# A helical minibinder against a teleost cystatin

Target, a cystatin domain-containing protein from Teleostei: MGGRSEASMDEQGVKDALQYAVVEHNKERNDLYISQVAKVVKVEKQVVAGIKYYFTVEMARTSCRKGGVEKLCAVHDDPEIAAPYECTFDVWSQPWIHSIVVTKGCNH

Starting binder, 73 residues: GGGSLLSPSENLRRARRYYRAQIREMREEIRELRRRGASERAIRRAERDLREVQETYRITERQLERALEAERQ

Modelled complex:
């Protein structure tokens, strides 16, 4: 009951959860450039107290610098610079207590 | 986010209240879309979203009942 099921990127909660995870990911990286989602491989969710979202994505470097003012940051055209890598993000959202907890695992 | 510790049942009661309110808001949104003559696609999407939250609400209620049962022991 309340098991893990496939979710859609069309859901606003899914979009918000992924955006939050990506922002946290970039804060924690020691790279001068922002990484963005190049591809969404899989999205699942589970109703707990709130919702826990499970993302499997490919991340890749953009040409946007951390602390820059660009609002749109595309993945770099050169695959050697983009250097895509796989990450998982588990995002647990409980809006009534304003809590969002991200657990990530990235492959180099 | 808030850092207060809630019992499982109290946390789930708050979750239930949150989703019940969301369902009410989404129903009003669908009524508004119909009144203004929004596209069938927009209305079908809003109705799908409502069904997702209704399912979340039902699961939350079942989890609350389990938590209350566990806390009575």
């Amino acid at each position: 009951m309340g098991g893990r099921s496939e979710a859609s990127m069309d859901e606003q909660g899914v979009k918000d959860a992924l955006q939050y995870a990506v922002v946290e990911h970039n804060k924690e990286r020691n790279d001068l450039y922002i990484s963005q989602v190049a591809k969404v491989v899989k999205v699942e969710k589970q109703v707990v107290a709130g919702i826990k979202y499970y993302f499997t994505v490919e991340m890749a470097r953009t040409s946007c610098r951390k602390g820059g003012v660009e609002k749109l940051c595309a993945v770099h055209d050169d695959p050697e610079i983009a250097a895509p890598y796989e990450c998982t993000f588990d995002v647990w959202s409980q809006p009534w207590i304003h809590s969002i907890v991200v657990t990530k695992g990235c492959n180099h | 986010g808030g850092g207060s510790l809630l019992s499982p049942s109290e946390n789930l009661r708050r979750a239930r209240r949150y989703y019940r309110a969301q369902i009410r808001e989404m129903r009003e949104e669908i009524r508004e879309l119909r009144r203004r003559g929004a596209s069938e696609r927009a209305i079908r999407r809003a109705e799908r979203d409502l069904r997702e939250v209704q399912e979340t609400y039902r699961i939350t209620e079942r989890q609350l009942e389990r938590a209350l049962e566990a806390e009575r022991q």

The site is largely nonpolar, with a charged edge. Binder helix 1 lies against target P95 and W96 and reaches A49 in another loop. Helix 2 crosses target V47, V48 and I51, meeting the target's N-terminal M1 and G2 toward one end and its D10, E11, K15 and K45 toward the other.

All structures and binding changes here are computed predictions, not laboratory measurements. Each mutant is built on and compared with the parent sequence, meaning the best design up to that point.

## Around target W96, V47 and V48

The first mutant is G1→E + R14→F. Binder G1 has no stable contact with the target, while R14 in helix 1 rests against target W96. The mutant is predicted to bind far more weakly. It cannot be placed reliably on the target, so its contacts are unknown. Position 14 is the likelier cause because it lies in the interface, but the two replacements are not separated.

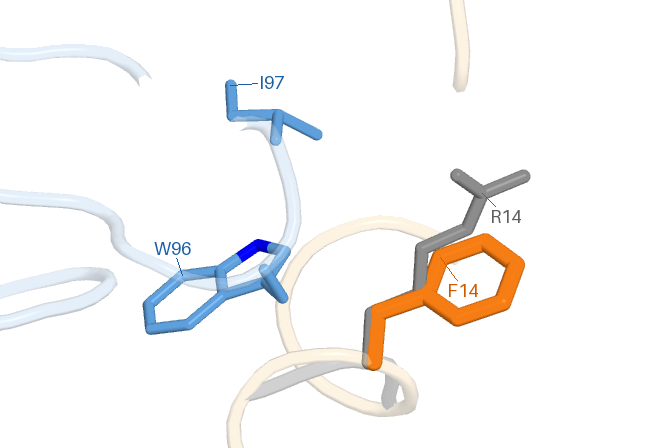
R14→F near target W96 and I97, with the mutant laid onto the parent's pose (old side chain gray, new one orange, target residues blue). These views use one predicted model apiece and draw its polar contacts as dashes; the description keeps to bonds found in a majority of the models.

R14→W + I59→Y changes both helices, replacing the arginine on target W96 and an isoleucine that touches target G2 and V47. Predicted binding is much weaker, and no dependable binding mode emerges. Either aromatic ring may fit its surroundings poorly, and this pair alone cannot say which.

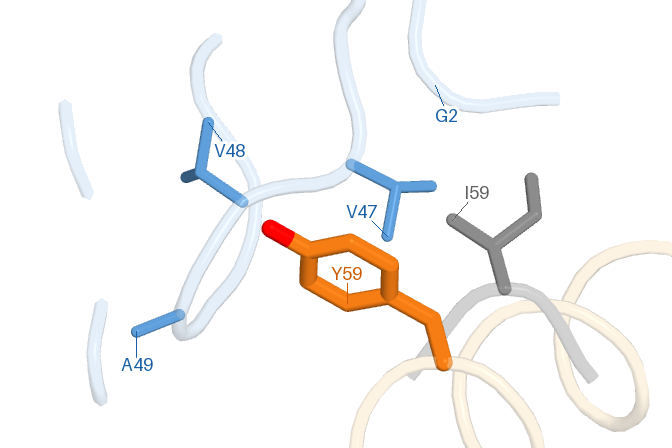
I59→Y beside target G2, V47, V48 and A49.

In A15→R + R62→A, the original alanine sits against target W96, and the helix 2 arginine against target M1. This mutant is also expected to bind far more weakly, and its position on the target is uncertain. A long, charged side chain may not fit where a methyl group meets the tryptophan, though shortening residue 62 could contribute.

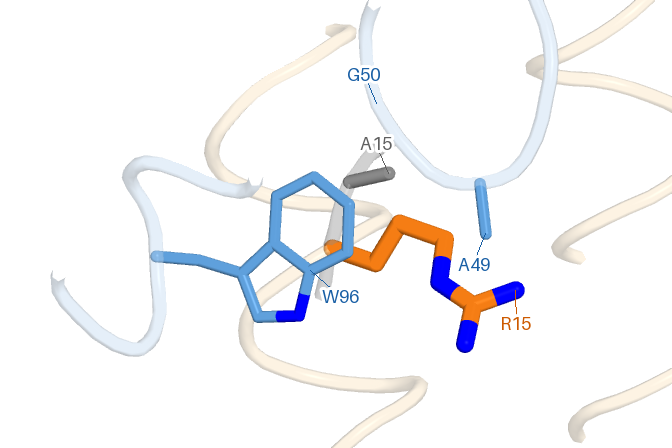
A15→R with target A49, G50 and W96.

G2→L + T60→D alters a glycine in the binder's N-terminal loop, which has no regular partner, and a helix 2 threonine that grazes target V47. The prediction is much weaker binding, without a trustworthy pose. A carboxylate is costly to strip of water beside a nonpolar surface, which makes D60 a plausible but unproven cause.

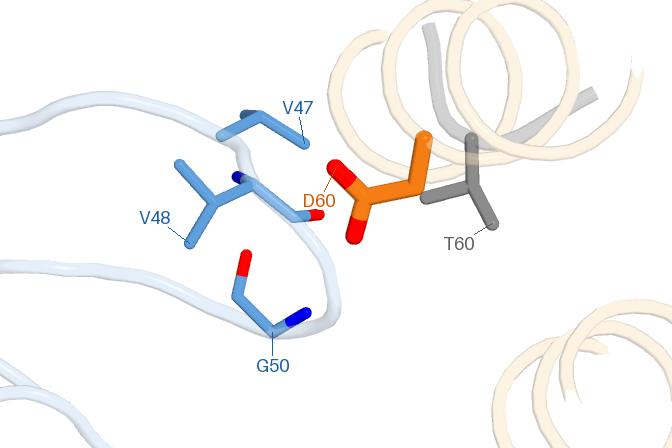
T60→D near target V47, V48 and G50, with the mutant laid onto the parent's pose.

I59→Y on its own replaces the isoleucine lying on target G2 and V47. The single mutant is predicted to bind far more weakly and has no reliable placement. Tyrosine is probably too bulky for this spot. It is enough to account for the result of R14→W + I59→Y, which leaves the effect of W14 unknown.

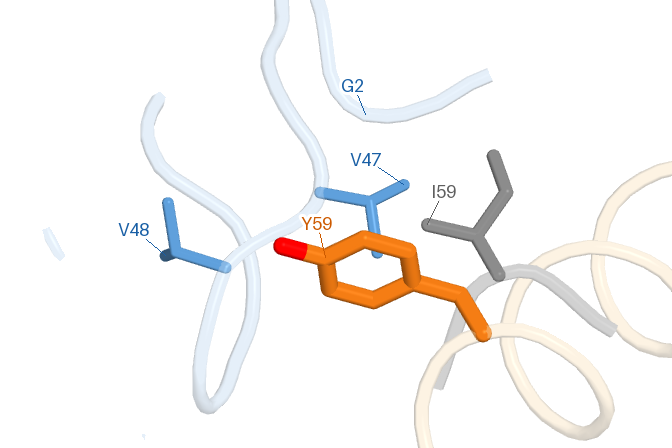
I59→Y beside target G2, V47 and V48.

A15→Q changes only the alanine that faces target W96. Modelled binding is much weaker, and the complex has no well-defined arrangement. Glutamine is uncharged, so its length, a feature it shares with arginine, seems the likelier problem. Helix 1 may need to approach the tryptophan closely.

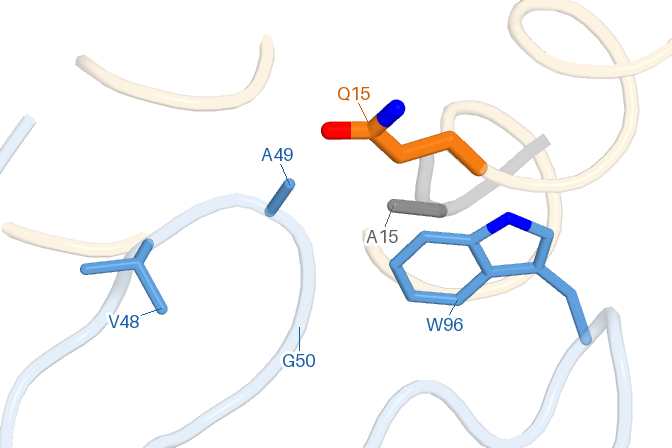
A15→Q among target V48, A49, G50 and W96.

Q63→L replaces a helix 2 glutamine that hydrogen-bonds to the backbone of target V47 and leans on V48. This mutant is predicted to bind more tightly and becomes the parent sequence. Leucine gives up the hydrogen bond but lies against both valines. Nonpolar contact apparently serves this patch better than the amide does.

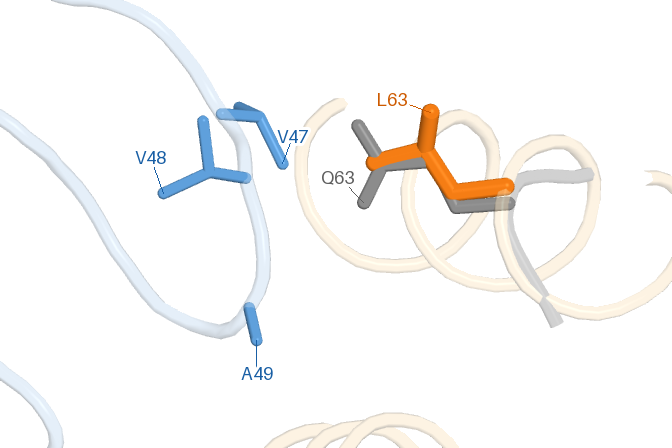
Q63→L next to target V47, V48 and A49.

With L63 in place, R14→T shortens the side chain resting on target W96. The mutant is expected to bind far more weakly. T14 still touches the tryptophan, while binder N11 loses its hydrogen bond to target Q94, a change that need not explain so large a drop. Threonine may cover the indole ring less fully than arginine does, and it is less favorable in a helix.

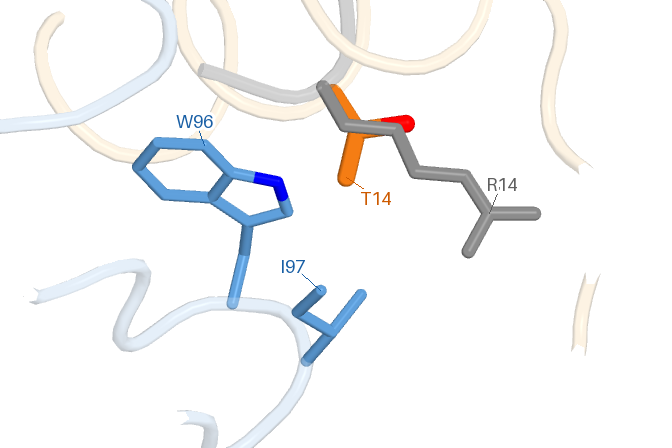
R14→T beside target W96 and I97.

L63→F puts a ring in place of the leucine on target V47 and V48. Binding is predicted to weaken, so leucine stays. Phenylalanine touches the same two valines, and the contacts alone do not explain the difference. A smaller, branched side chain may simply nest against them better than a flat ring.

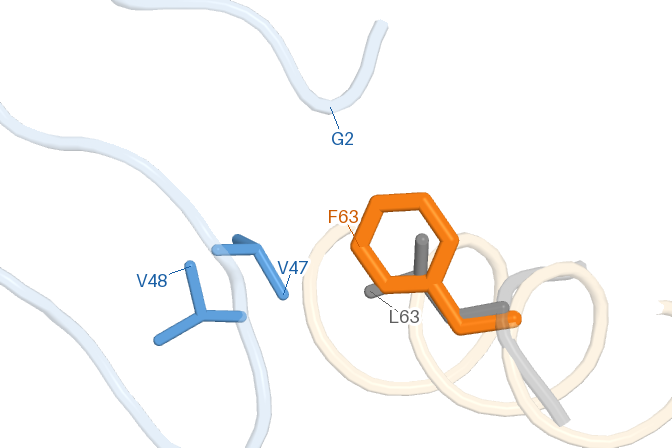
L63→F with target G2, V47 and V48.

## The target loop from D10 to Q12

D49→R + E52→H replaces two acidic residues in helix 2. D49 has no lasting target contact, while E52 forms a salt bridge with target K45 but also sits near the negative charge of target E11. The double mutant is predicted to bind more tightly, and both replacements enter the parent sequence.

R49 now hydrogen-bonds to target Q12 and the backbone of D10, and H52 lies against target E11. Nearby, binder R45 gains packing and a salt bridge with target D10, and binder V53 meets target Q12. Less negative charge opposite an acidic loop, together with the new contacts, probably outweighs the lost bridge to K45. Neither replacement can be credited alone.

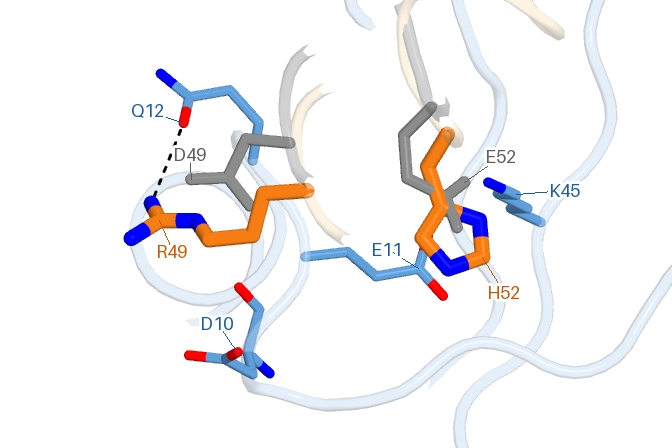
D49→R + E52→H with target D10, E11, Q12 and K45.

## Helix 1 and the binder's N-terminal loop

L12→W + H52→N changes the helix 1 leucine on target A49 and the histidine on target E11. Much weaker binding is predicted, with no credible pose to inspect. Tryptophan could crowd the target loop at A49, or asparagine could lose the histidine's contact, and both may apply.

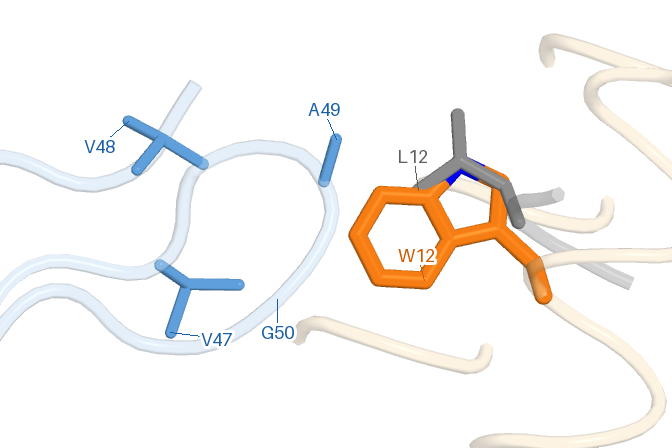
L12→W near target V47, V48, A49 and G50.

E28→R reverses the charge at a helix 1 position with no consistent target partner. Predicted binding is about the same, and the parent sequence keeps E28. The arginine finds no partner either, as befits a position away from the interface.

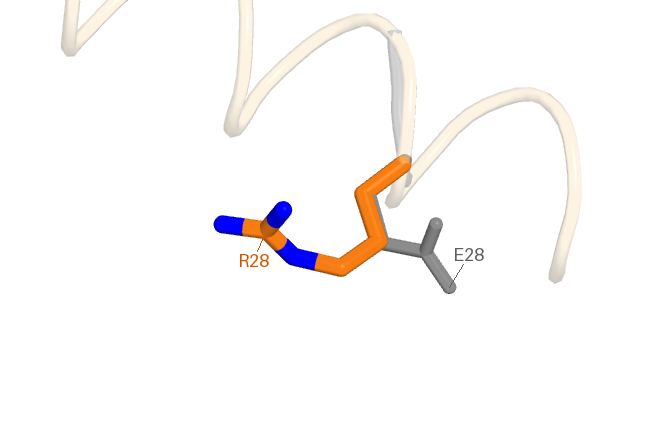
E28→R, with no target residue close enough to be drawn.

L12→I exchanges the leucine touching target A49 for its isomer. The mutant is predicted to bind far more weakly. I12 makes no stable target contact, and binder Y19 loses a contact it has with target G50 in the parent, although binder N11 gains a backbone hydrogen bond to target W96. Isoleucine branches closer to the backbone and may not reach A49 as leucine does, which suggests that shape matters as well as hydrophobicity.

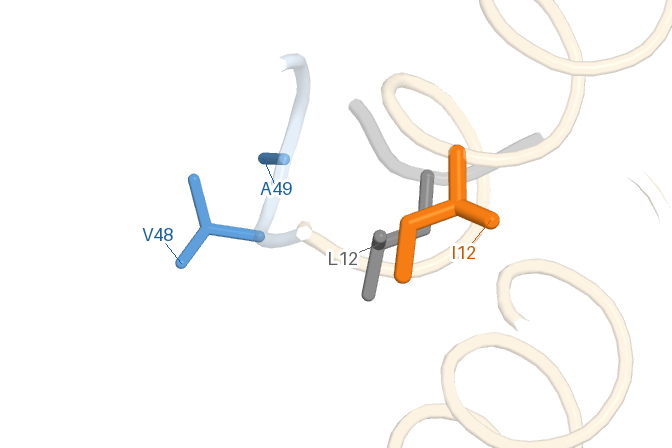
L12→I beside target V48 and A49.

A15→G removes the methyl group that meets target W96. Tighter binding is predicted, and G15 is carried forward. Glycine only brushes the tryptophan, but binder N11 gains a backbone hydrogen bond to it. Helix 1 may settle closer to W96 without the methyl, which fits the results for glutamine and arginine here and could offset glycine's usual cost in a helix. The contacts of binder N11 with target Q94 and binder Y19 with target G50 both disappear, so neither seems essential.

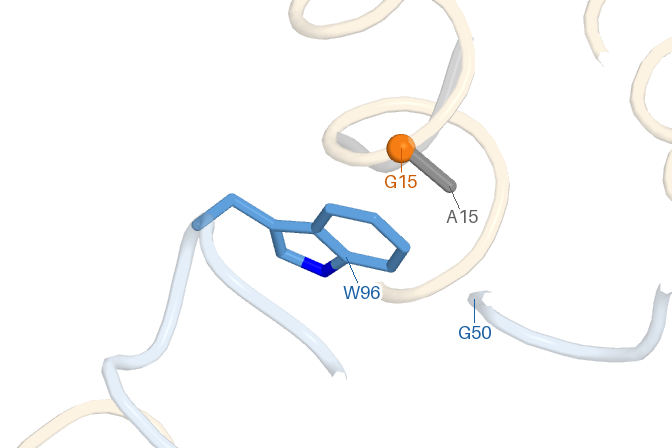
A15→G with target G50 and W96.

G2→M adds a side chain in the binder's N-terminal loop, where the glycine has no steady hold on the target. Expected binding is essentially unchanged, and the replacement is not kept. Methionine also makes no lasting contact, so its nonpolar surface presumably goes unused.

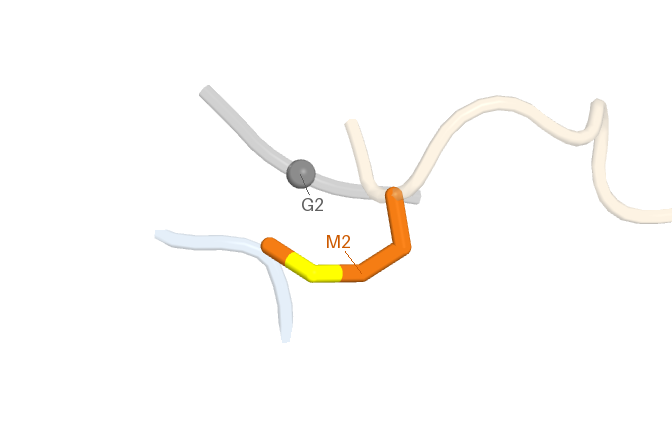
Binder G2→M, with the old binder laid onto the new pose and no target residue near enough to be drawn.

G3→T changes the next glycine, likewise without a stable target contact. The mutant is predicted to bind about as tightly as the parent sequence, which stays as it is. T3 just reaches target I97, while binder R62 loses its contact with target M1. These changes may be minor, or they may cancel.

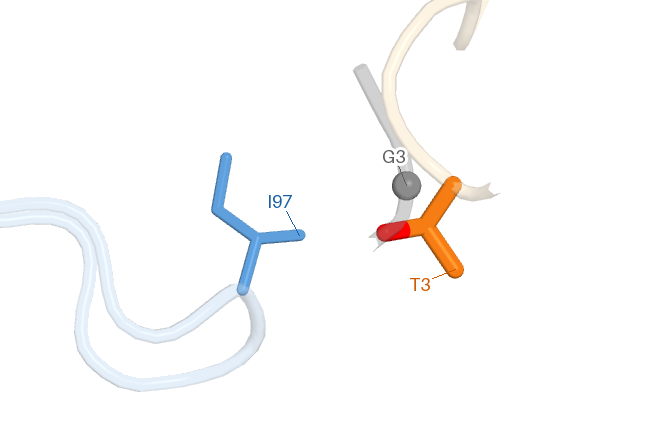
G3→T near target I97.

## Helix 2 beside target M1 and V47

L63→W + R66→W replaces the leucine on target V47 and V48 and an arginine that lightly touches target M1. The pair is predicted to bind much more weakly. W63 hydrogen-bonds to the backbone of V47 and lies against V48, as the original glutamine does, while W66 has no persistent contact. A poor fit for a ring at position 63 would agree with the phenylalanine result, but W66 may share the blame.

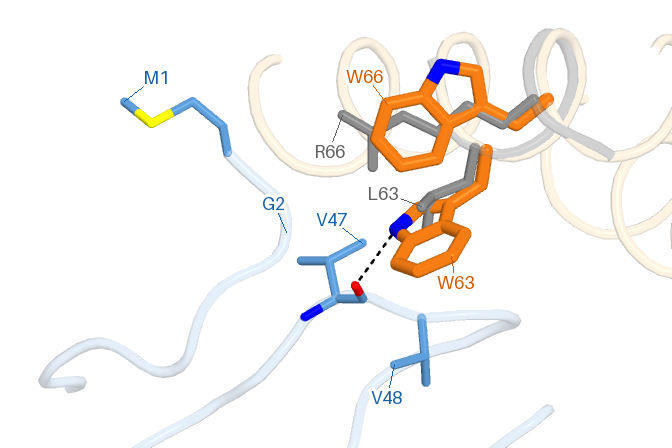
L63→W + R66→W with target M1, G2, V47 and V48.

I59→A trims an isoleucine that, in the current parent, touches target M1, G2 and V47. Predicted binding hardly changes, and I59 is retained. Alanine keeps only the contact with V47. Taken with the tyrosine result, this suggests that position 59 tolerates losing bulk far better than gaining it.

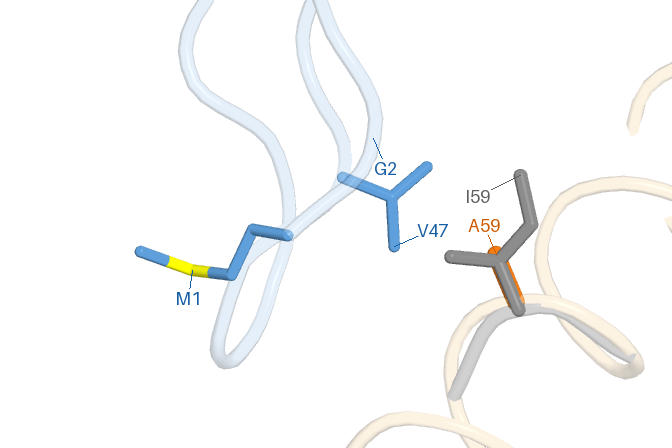
I59→A beside target M1, G2 and V47.

## The whole interface

The best design carries A15→G + D49→R + E52→H + Q63→L. It is predicted to bind far more tightly than the starting binder, and its interface is modelled with confidence.

Final sequence: GGGSLLSPSENLRRGRRYYRAQIREMREEIRELRRRGASERAIRRAERRLRHVQETYRITERLLERALEAERQ

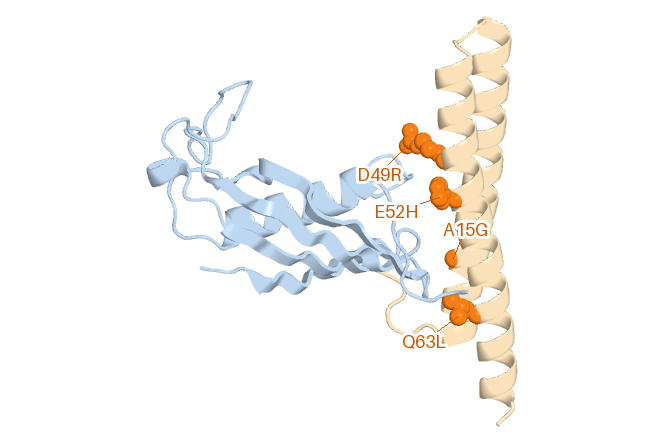
The final complex, with the target pale blue, the binder pale orange and the side chains that differ from the start as orange spheres.

On helix 1, the predictions favor a close fit around target W96. Binder N11 supplies hydrogen bonds, R14, Y18 and Y19 surround the tryptophan, and glycine at position 15 appears to leave it room. Leucine at position 12 reaches target A49. The roles of N11 and the two tyrosines rest on modelled contacts alone, since no mutant changes them.

On helix 2, they favor modestly sized side chains over target V47, V48 and I51: the original threonine at position 56, isoleucine or alanine at 59, and leucine at 63. Opposite target D10, E11 and Q12, they prefer R49 and H52 together, alongside R45, to the original acidic pair.

The predictions argue against longer side chains at binder position 15, tyrosine at 59, aromatic rings at 63, and the β-branched replacements I12 and T14. Aspartate at 60 is suspect too, although it appears only in a double mutant. Single replacements at binder positions 2, 3 and 28, outside the main contact surface, bring no predicted gain.